# Nanobody variants against a bacterial DUF1476 protein

## The starting interface

The starting design was a 117-residue nanobody, modelled against the helices and an adjoining loop of a bacterial DUF1476 domain-containing protein. Every structure and outcome here was computed, and none was confirmed by experiment.

Target: MTTFNEREQGFEKKFALDSELKFKAESRRNKAVAEWAGAKLGLNDEQLHNYIKEVRKADLAEAGDDDVFRKLKGDFAAKGVAIDDAEIRSVMASALAQAVTDLESKG

Starting nanobody: QLQLVESGGGLVQAGGSMRLSCAASGSIINTLMGWHRQAPGKQRELVAAIFRTETFIDDSVKGRFTISRDNTKNTVYLQMNSLKVEDTAVYYCARYDYVGLTKLMYWGQGTQVTVSS

A model of the two together, with the target as the first chain:
Amino acid sequence: MTTFNEREQGFEKKFALDSELKFKAESRRNKAVAEWAGAKLGLNDEQLHNYIKEVRKADLAEAGDDDVFRKLKGDFAAKGVAIDDAEIRSVMASALAQAVTDLESKG
Amino acid sequence: QLQLVESGGGLVQAGGSMRLSCAASGSIINTLMGWHRQAPGKQRELVAAIFRTETFIDDSVKGRFTISRDNTKNTVYLQMNSLKVEDTAVYYCARYDYVGLTKLMYWGQGTQVTVSS
Repeated sequence: MTTFNEREQGFEKKFALDSELKFKAESRRNKAVAEWAGAKLGLNDEQLHNYIKEVRKADLAEAGDDDVFRKLKGDFAAKGVAIDDAEIRSVMASALAQAVTDLESKG
Repeated sequence: QLQLVESGGGLVQAGGSMRLSCAASGSIINTLMGWHRQAPGKQRELVAAIFRTETFIDDSVKGRFTISRDNTKNTVYLQMNSLKVEDTAVYYCARYDYVGLTKLMYWGQGTQVTVSS
């Protein structure tokens, strides 16, 4: 049965490249959510540039995705922007999924 | 099991320099690595991170601290120049890893840096 072995070898090759893909996907996700949030926060170009760095810093501070979520939620609250937790998490998930799709299709 | 061992900390006068090292028990070539610090009574904060040739340096230490790596020694370095009393903290090496898309972090034991006036 060569089909089972072919799937196993394909999985191992994809796993070996996984760390670079994940790093790039997270970087793209962080930029995308920062741009989305910046528009709602009314940031100008200089402020948005700095905000992208702040979101990247938040993502690197702790394990998991909760640190980015907490930063976005806190920033919206500080500016009085009403937005549901579900929308924030949906945008984060969609941006990550799109980043992975883009990186895998460009190969 | 992955191990991270920091070294190079100690007592230094303000304005001085110090280089911290973080030796990893495994390869770091495709691994996101970072330095964090925790001052007394404060939360741990990111100082610097490096993936391959891409670096992040926190604005509070930009121009004074530099992160680098030696892949053949599986070691990450933090060069700290123009040290201030505010830089006094325990410095922790961190390795980021992924299981699927879930990001995990592994921490070293930490090395104390004390900057005296």

Numbering ran sequentially along each chain, without an antibody scheme. On one target helix, binder F51 and R52 of CDR2 met E20, while Y98 and G100 of CDR3 engaged K22, with Y98 also reaching E26. On another, binder L46 and F56 lay against K57 and L60. Binder L32 of CDR1 spanned the two helices, and K103 and M105 of CDR3 met the target's E62–D65 loop.

## CDR3 and the flanking CDR2 aromatics

Predicted engagement of the target by the M105→D variant waned sharply. The methionine had rested against target E62 and A63, whereas the variant could not be placed reliably. Repulsion between aspartate and E62 was a plausible cause. The starting design remained the parent, the best design so far.

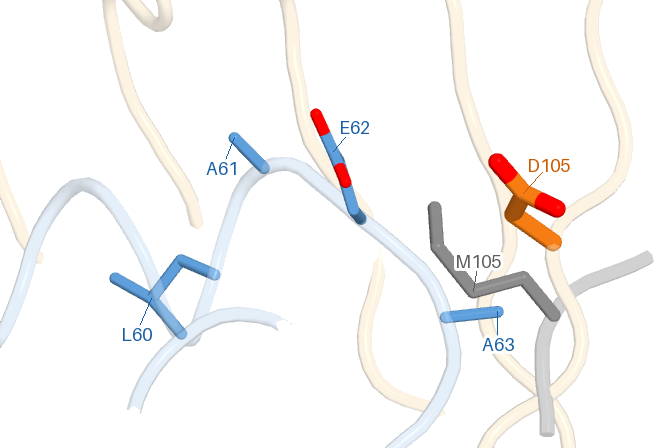
M105→D, with the old side chain gray, the new one orange, and target L60, A61, E62 and A63 blue. Dashes in these pictures mark polar contacts in a single prediction; only those that persist from model to model count as bonds in the text.

F56→W with M105→K was a probable wash for predicted binding and was not kept. W56 retained target K57 and L60 and added R56. K105 stayed against target E62 and traded A63 for a hydrogen bond to the A61 backbone. Elsewhere, binder L32 lost target F23, so gains and losses may have cancelled.

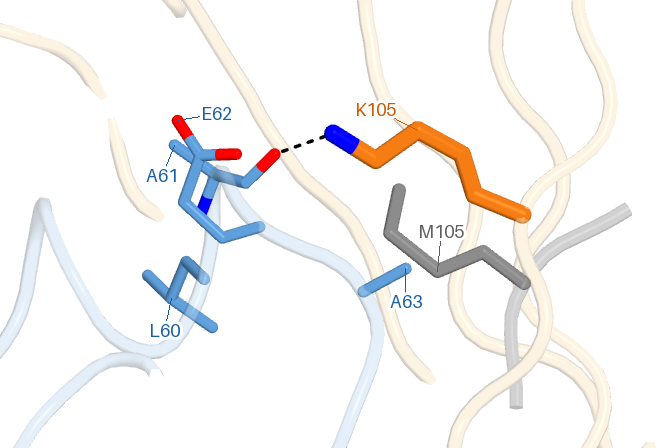
M105→K with target L60, A61, E62 and A63.

Taken on its own, G100→Q appeared binding-neutral in the model, and the parent stood. The glycine backbone had hydrogen-bonded to target K22, which glutamine only grazed. New packing of binder N30 on target A16 and binder K103 on target D59 may have compensated.

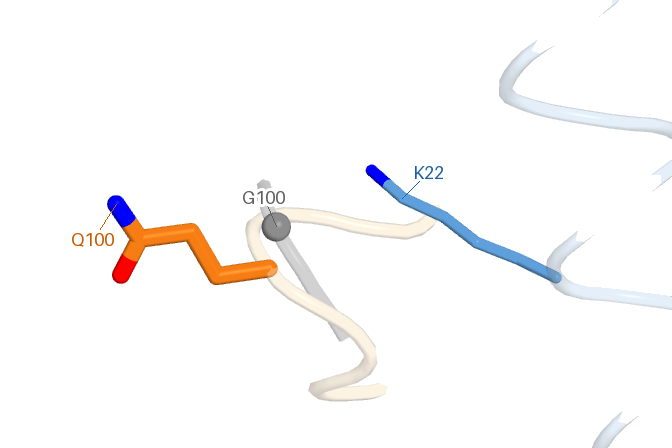
G100→Q with target K22.

The L101→W variant outperformed the parent in predicted binding and replaced it. Leucine had only brushed target K22, E26 and L96. Tryptophan packed against all three, plus F15, A25 and V100. Its broad ring probably covered a patch of nonpolar groups, including the carbon stems of K22 and E26, that leucine was too small to span.

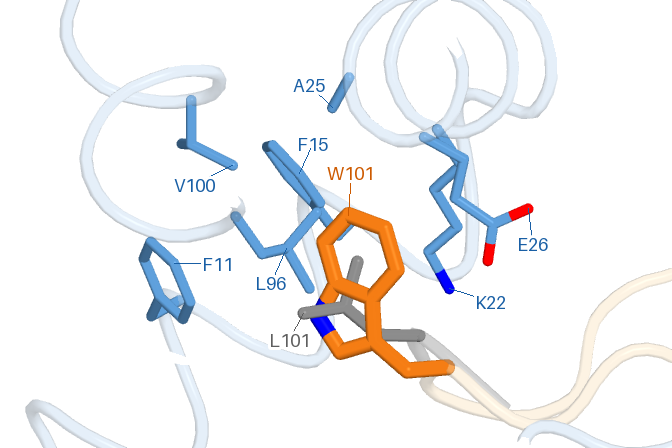
L101→W with target F11, F15, K22, A25, E26, L96 and V100.

In this model, F51→H with K103→Y left the nanobody worse at binding, and both were dropped. H51 kept target E20 and F23 but lost S19. K103 had formed a salt bridge with target D59 and a backbone hydrogen bond with G64. Tyrosine lost both, though it bonded to the D59 and E62 backbones. Removing a positive charge from this acidic region may have hurt, but neither mutation was tested alone.

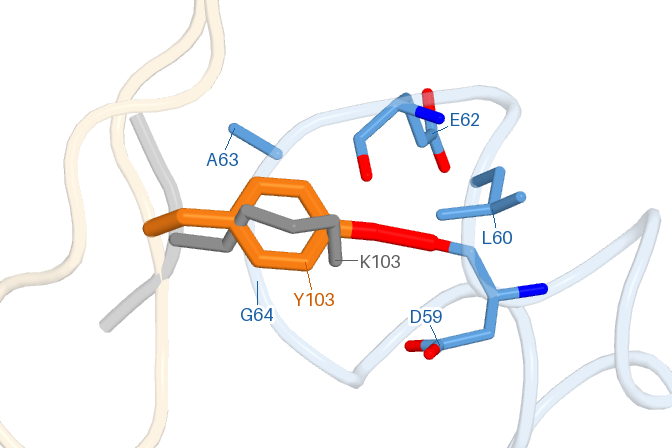
K103→Y with target D59, L60, E62, A63 and G64.

Modelled engagement persisted essentially unchanged with T102→S, and the parent kept its threonine. Both small hydroxyl side chains made only glancing contact with target D65, so the methyl group seemed to matter little.

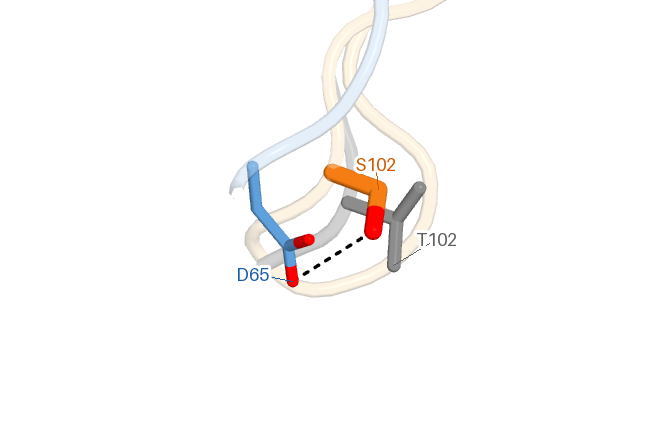
T102→S with target D65.

## Along the target's helices

F51→A came out as a probable wash in the prediction and was not adopted. Phenylalanine had covered target S19, E20 and F23, while alanine reached only F23. Target E20 lost its salt bridge to binder R52 but gained hydrogen bonds from the R52 backbone and from T53, a rearrangement that may have offset the missing ring.

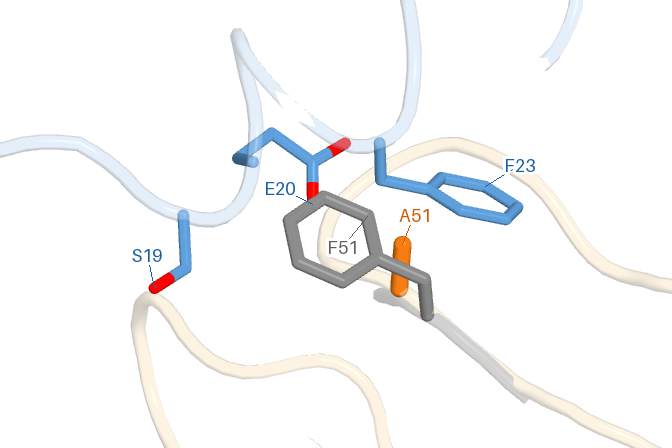
F51→A with target S19, E20 and F23.

Taken together, L32→I and Y98→K appeared to disfavor binding in the model and were discarded. I32 kept target F23 and added L60. K98 still lay on target K22, but replaced tyrosine's packing and hydrogen bond at E26 with a salt bridge. Charge pairing may have been a poor substitute for the ring, although isoleucine could also have been responsible.

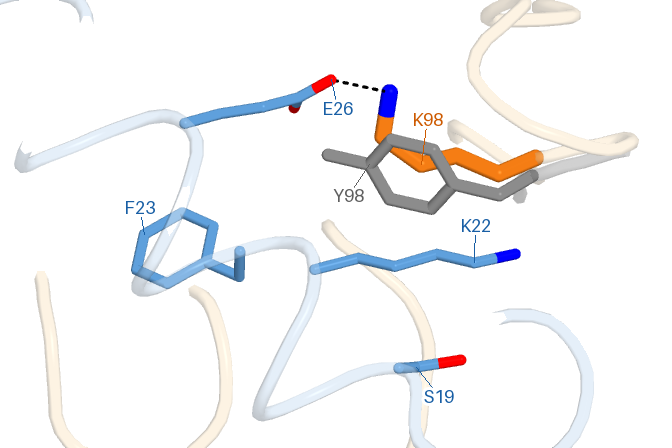
Y98→K with target S19, K22, F23 and E26.

The T55→Q variant roughly matched the parent in predicted binding and did not replace it. Either residue at this CDR2 position only skimmed target R56, and the longer amide found no new partner.

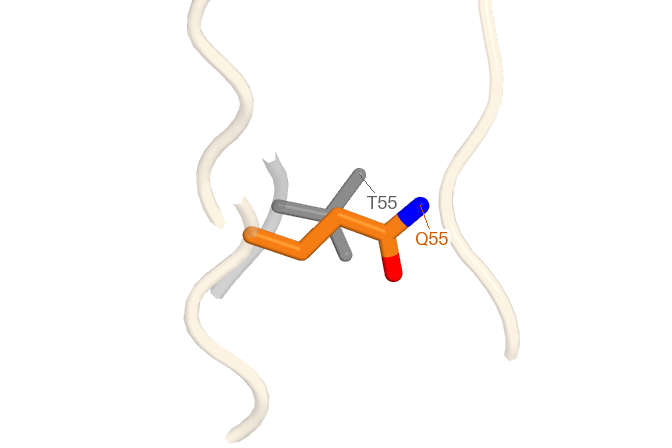
T55→Q, with no target residue close enough to be drawn.

In this model, L32→F left the nanobody far worse at binding, so leucine stayed. It had packed against target F23, but the variant yielded no dependable pose from which to read contacts. A rigid ring may have been too bulky for this spot between the helices.

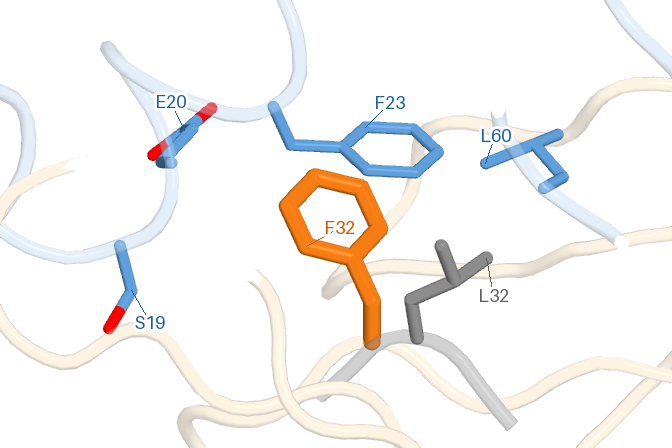
L32→F with target S19, E20, F23 and L60.

## CDR3 around target K22, E26 and D65

Predicted engagement fell steeply for the variant carrying Y98→R and W101→L, which was set aside. R98 formed a salt bridge with target E26 and touched F15, but left K22. L101 only grazed target E12 and L96, surrendering tryptophan's broad footprint, and binder G100 lost its bond to target K22. The loss could not be apportioned between the mutations.

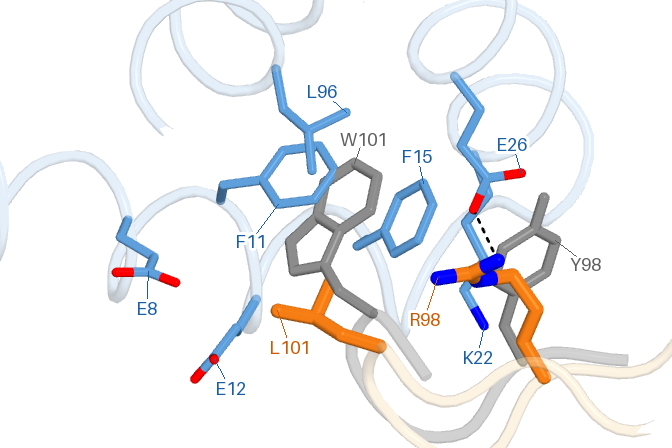
W101→L and Y98→R with target E8, F11, E12, F15, K22, E26 and L96.

Y98→V was a probable impairment to predicted binding and was not kept. Valine still touched target K22 but lost both the packing and the hydrogen bond at E26. This suggested that the position needed more reach and a hydrogen-bond donor.

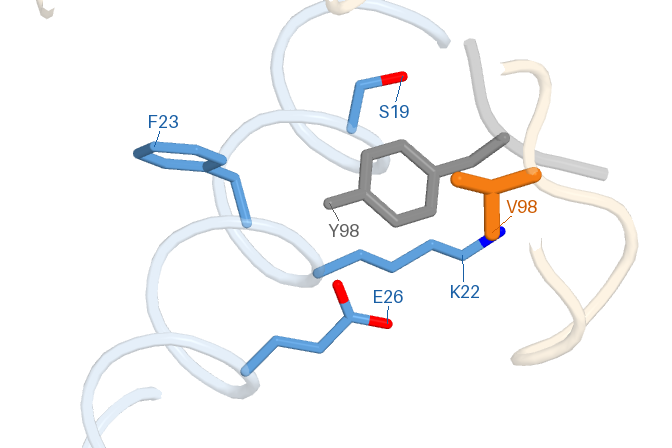
Y98→V with target S19, K22, F23 and E26.

On its own, Y98→W appeared to favor binding in the model, and the variant became the parent. Tryptophan preserved the contacts with target K22 and E26, including the E26 hydrogen bond, and extended onto S19 and F23. The indole NH probably took over from the tyrosine hydroxyl while the larger ring covered more of the helix.

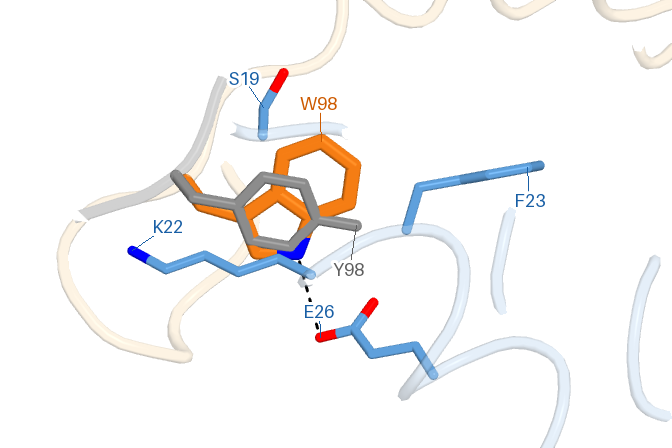
Y98→W with target S19, K22, F23 and E26.

The pair T102→S and L104→D outperformed the parent in predicted binding, and both were carried forward. Where threonine had only brushed target D65, serine packed against it and hydrogen-bonded to its backbone. D104, like leucine, scarcely met target A63, so its contacts explained little. T102→S had been neutral in an earlier parent and L104→D was never tried alone, leaving the credit with the pair.

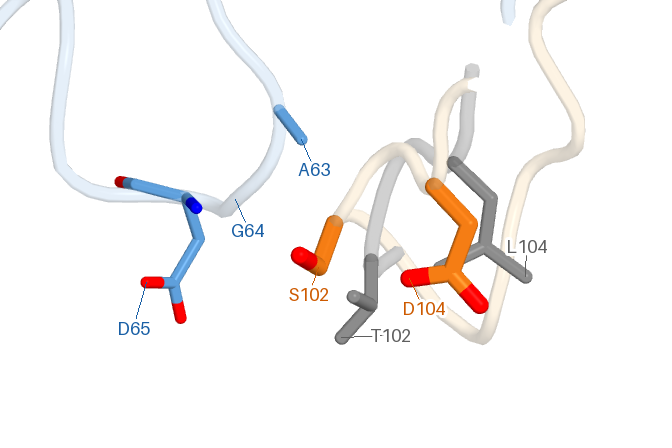
T102→S and L104→D with target A63, G64 and D65.

In this model, the reversions W98→Y and W101→L left the nanobody worse at binding, so both tryptophans stayed. Y98 kept the hydrogen bond to target E26 but lost S19. L101 held only target L96, giving up K22, A25, E26 and V100. The result agreed with the earlier gain from each tryptophan separately.

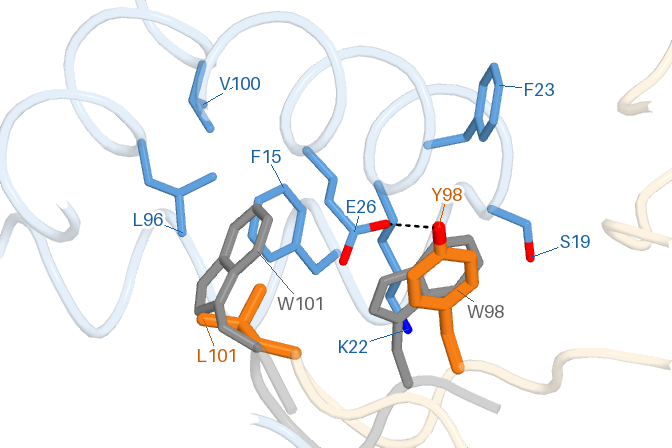
W98→Y and W101→L with target F15, S19, K22, F23, E26, L96 and V100.

## The CDR2 strand and the CDR3 contacts

Computed engagement held about steady with I57→Y, which was not adopted. Neither residue made lasting contact with the target, suggesting that this side chain pointed away from the interface.

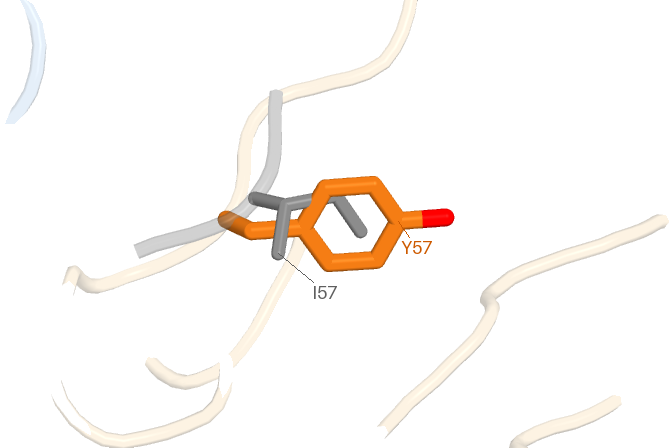
I57→Y, with no target residue near enough to be drawn.

W101→K registered as a large impairment to predicted binding and was discarded. Tryptophan's packing on target K22, A25, E26, L96 and V100 gave way to a faint touch on D65, and binder S102 lost its own packing there. A flexible, charged chain was presumably ill suited to the nonpolar surface that the ring had covered.

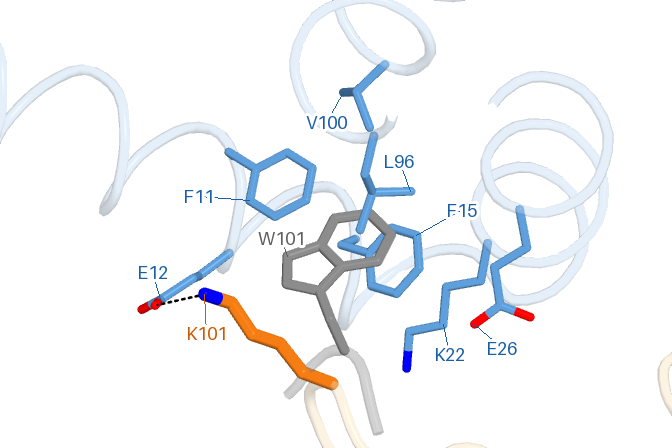
W101→K with target F11, E12, F15, K22, E26, L96 and V100.

Taken as a pair, F56→W and M105→Y appeared to disfavor binding in the model, and the parent stood. Y105 added packing on target A61 and hydrogen bonds to the L60 and E62 backbones. However, W56 lost target R56, binder L46 and D58 stopped packing against target K57, and binder L32 left target F23. The larger rings may together have displaced their neighbors.

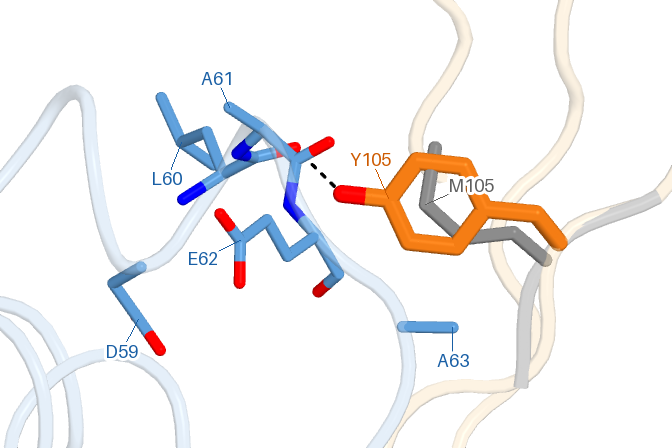
M105→Y with target D59, L60, A61, E62 and A63.

The D58→T variant about matched the parent in predicted binding and was not kept. Aspartate's packing and salt bridge with target K57 became a hydrogen bond from threonine, suggesting that a neutral polar partner sufficed.

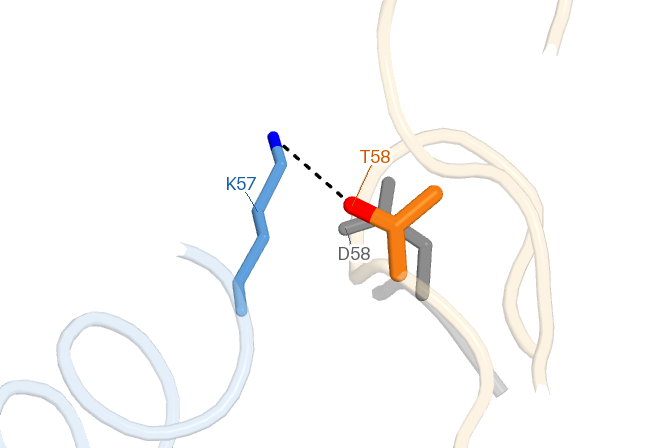
D58→T with target K57.

## The whole interface

The best design carried Y98→W, L101→W, T102→S and L104→D, all in CDR3. Its predicted binding was far better than that of the starting design, and its interface was modelled with moderate confidence.

Final nanobody: QLQLVESGGGLVQAGGSMRLSCAASGSIINTLMGWHRQAPGKQRELVAAIFRTETFIDDSVKGRFTISRDNTKNTVYLQMNSLKVEDTAVYYCARYDWVGWSKDMYWGQGTQVTVSS

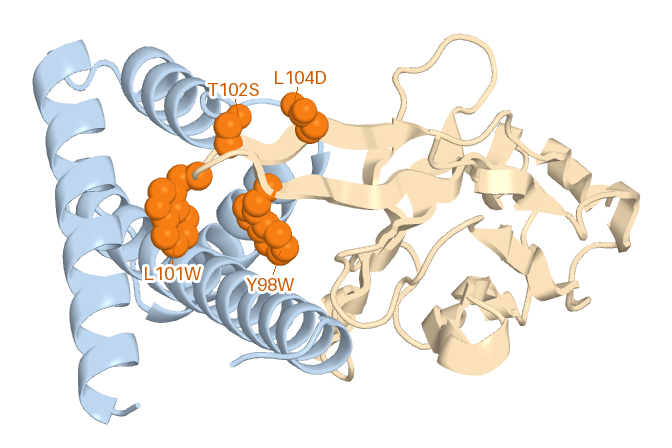
The final complex, with the target pale blue, the binder pale orange and the side chains that differ from the start as orange spheres.

The predictions favored tryptophan at two binder positions: 101, to cover the patch around target A25, L96 and V100, and 98, to lie along the S19–E26 helix face while donating a hydrogen bond to E26. Near the acidic target loop, they favored S102 and D104 together, with K103 paired to target D59 and M105 against target E62 and A63. Binder L32 rested on target F23, and L46 and F56 covered target K57 and L60. Binder positions 51, 55, 57, 58 and 100 tolerated the single mutations tried.

The predictions argued against lysine or leucine at 101, valine at 98, phenylalanine at 32 and aspartate at 105. Positive charges at 98 and tyrosines at 103 or 105 were also suspect, though seen only in double mutations. New salt bridges or hydrogen bonds did not by themselves ensure better predicted binding, and the clearest gains came from broad aromatic packing that preserved the existing polar contacts.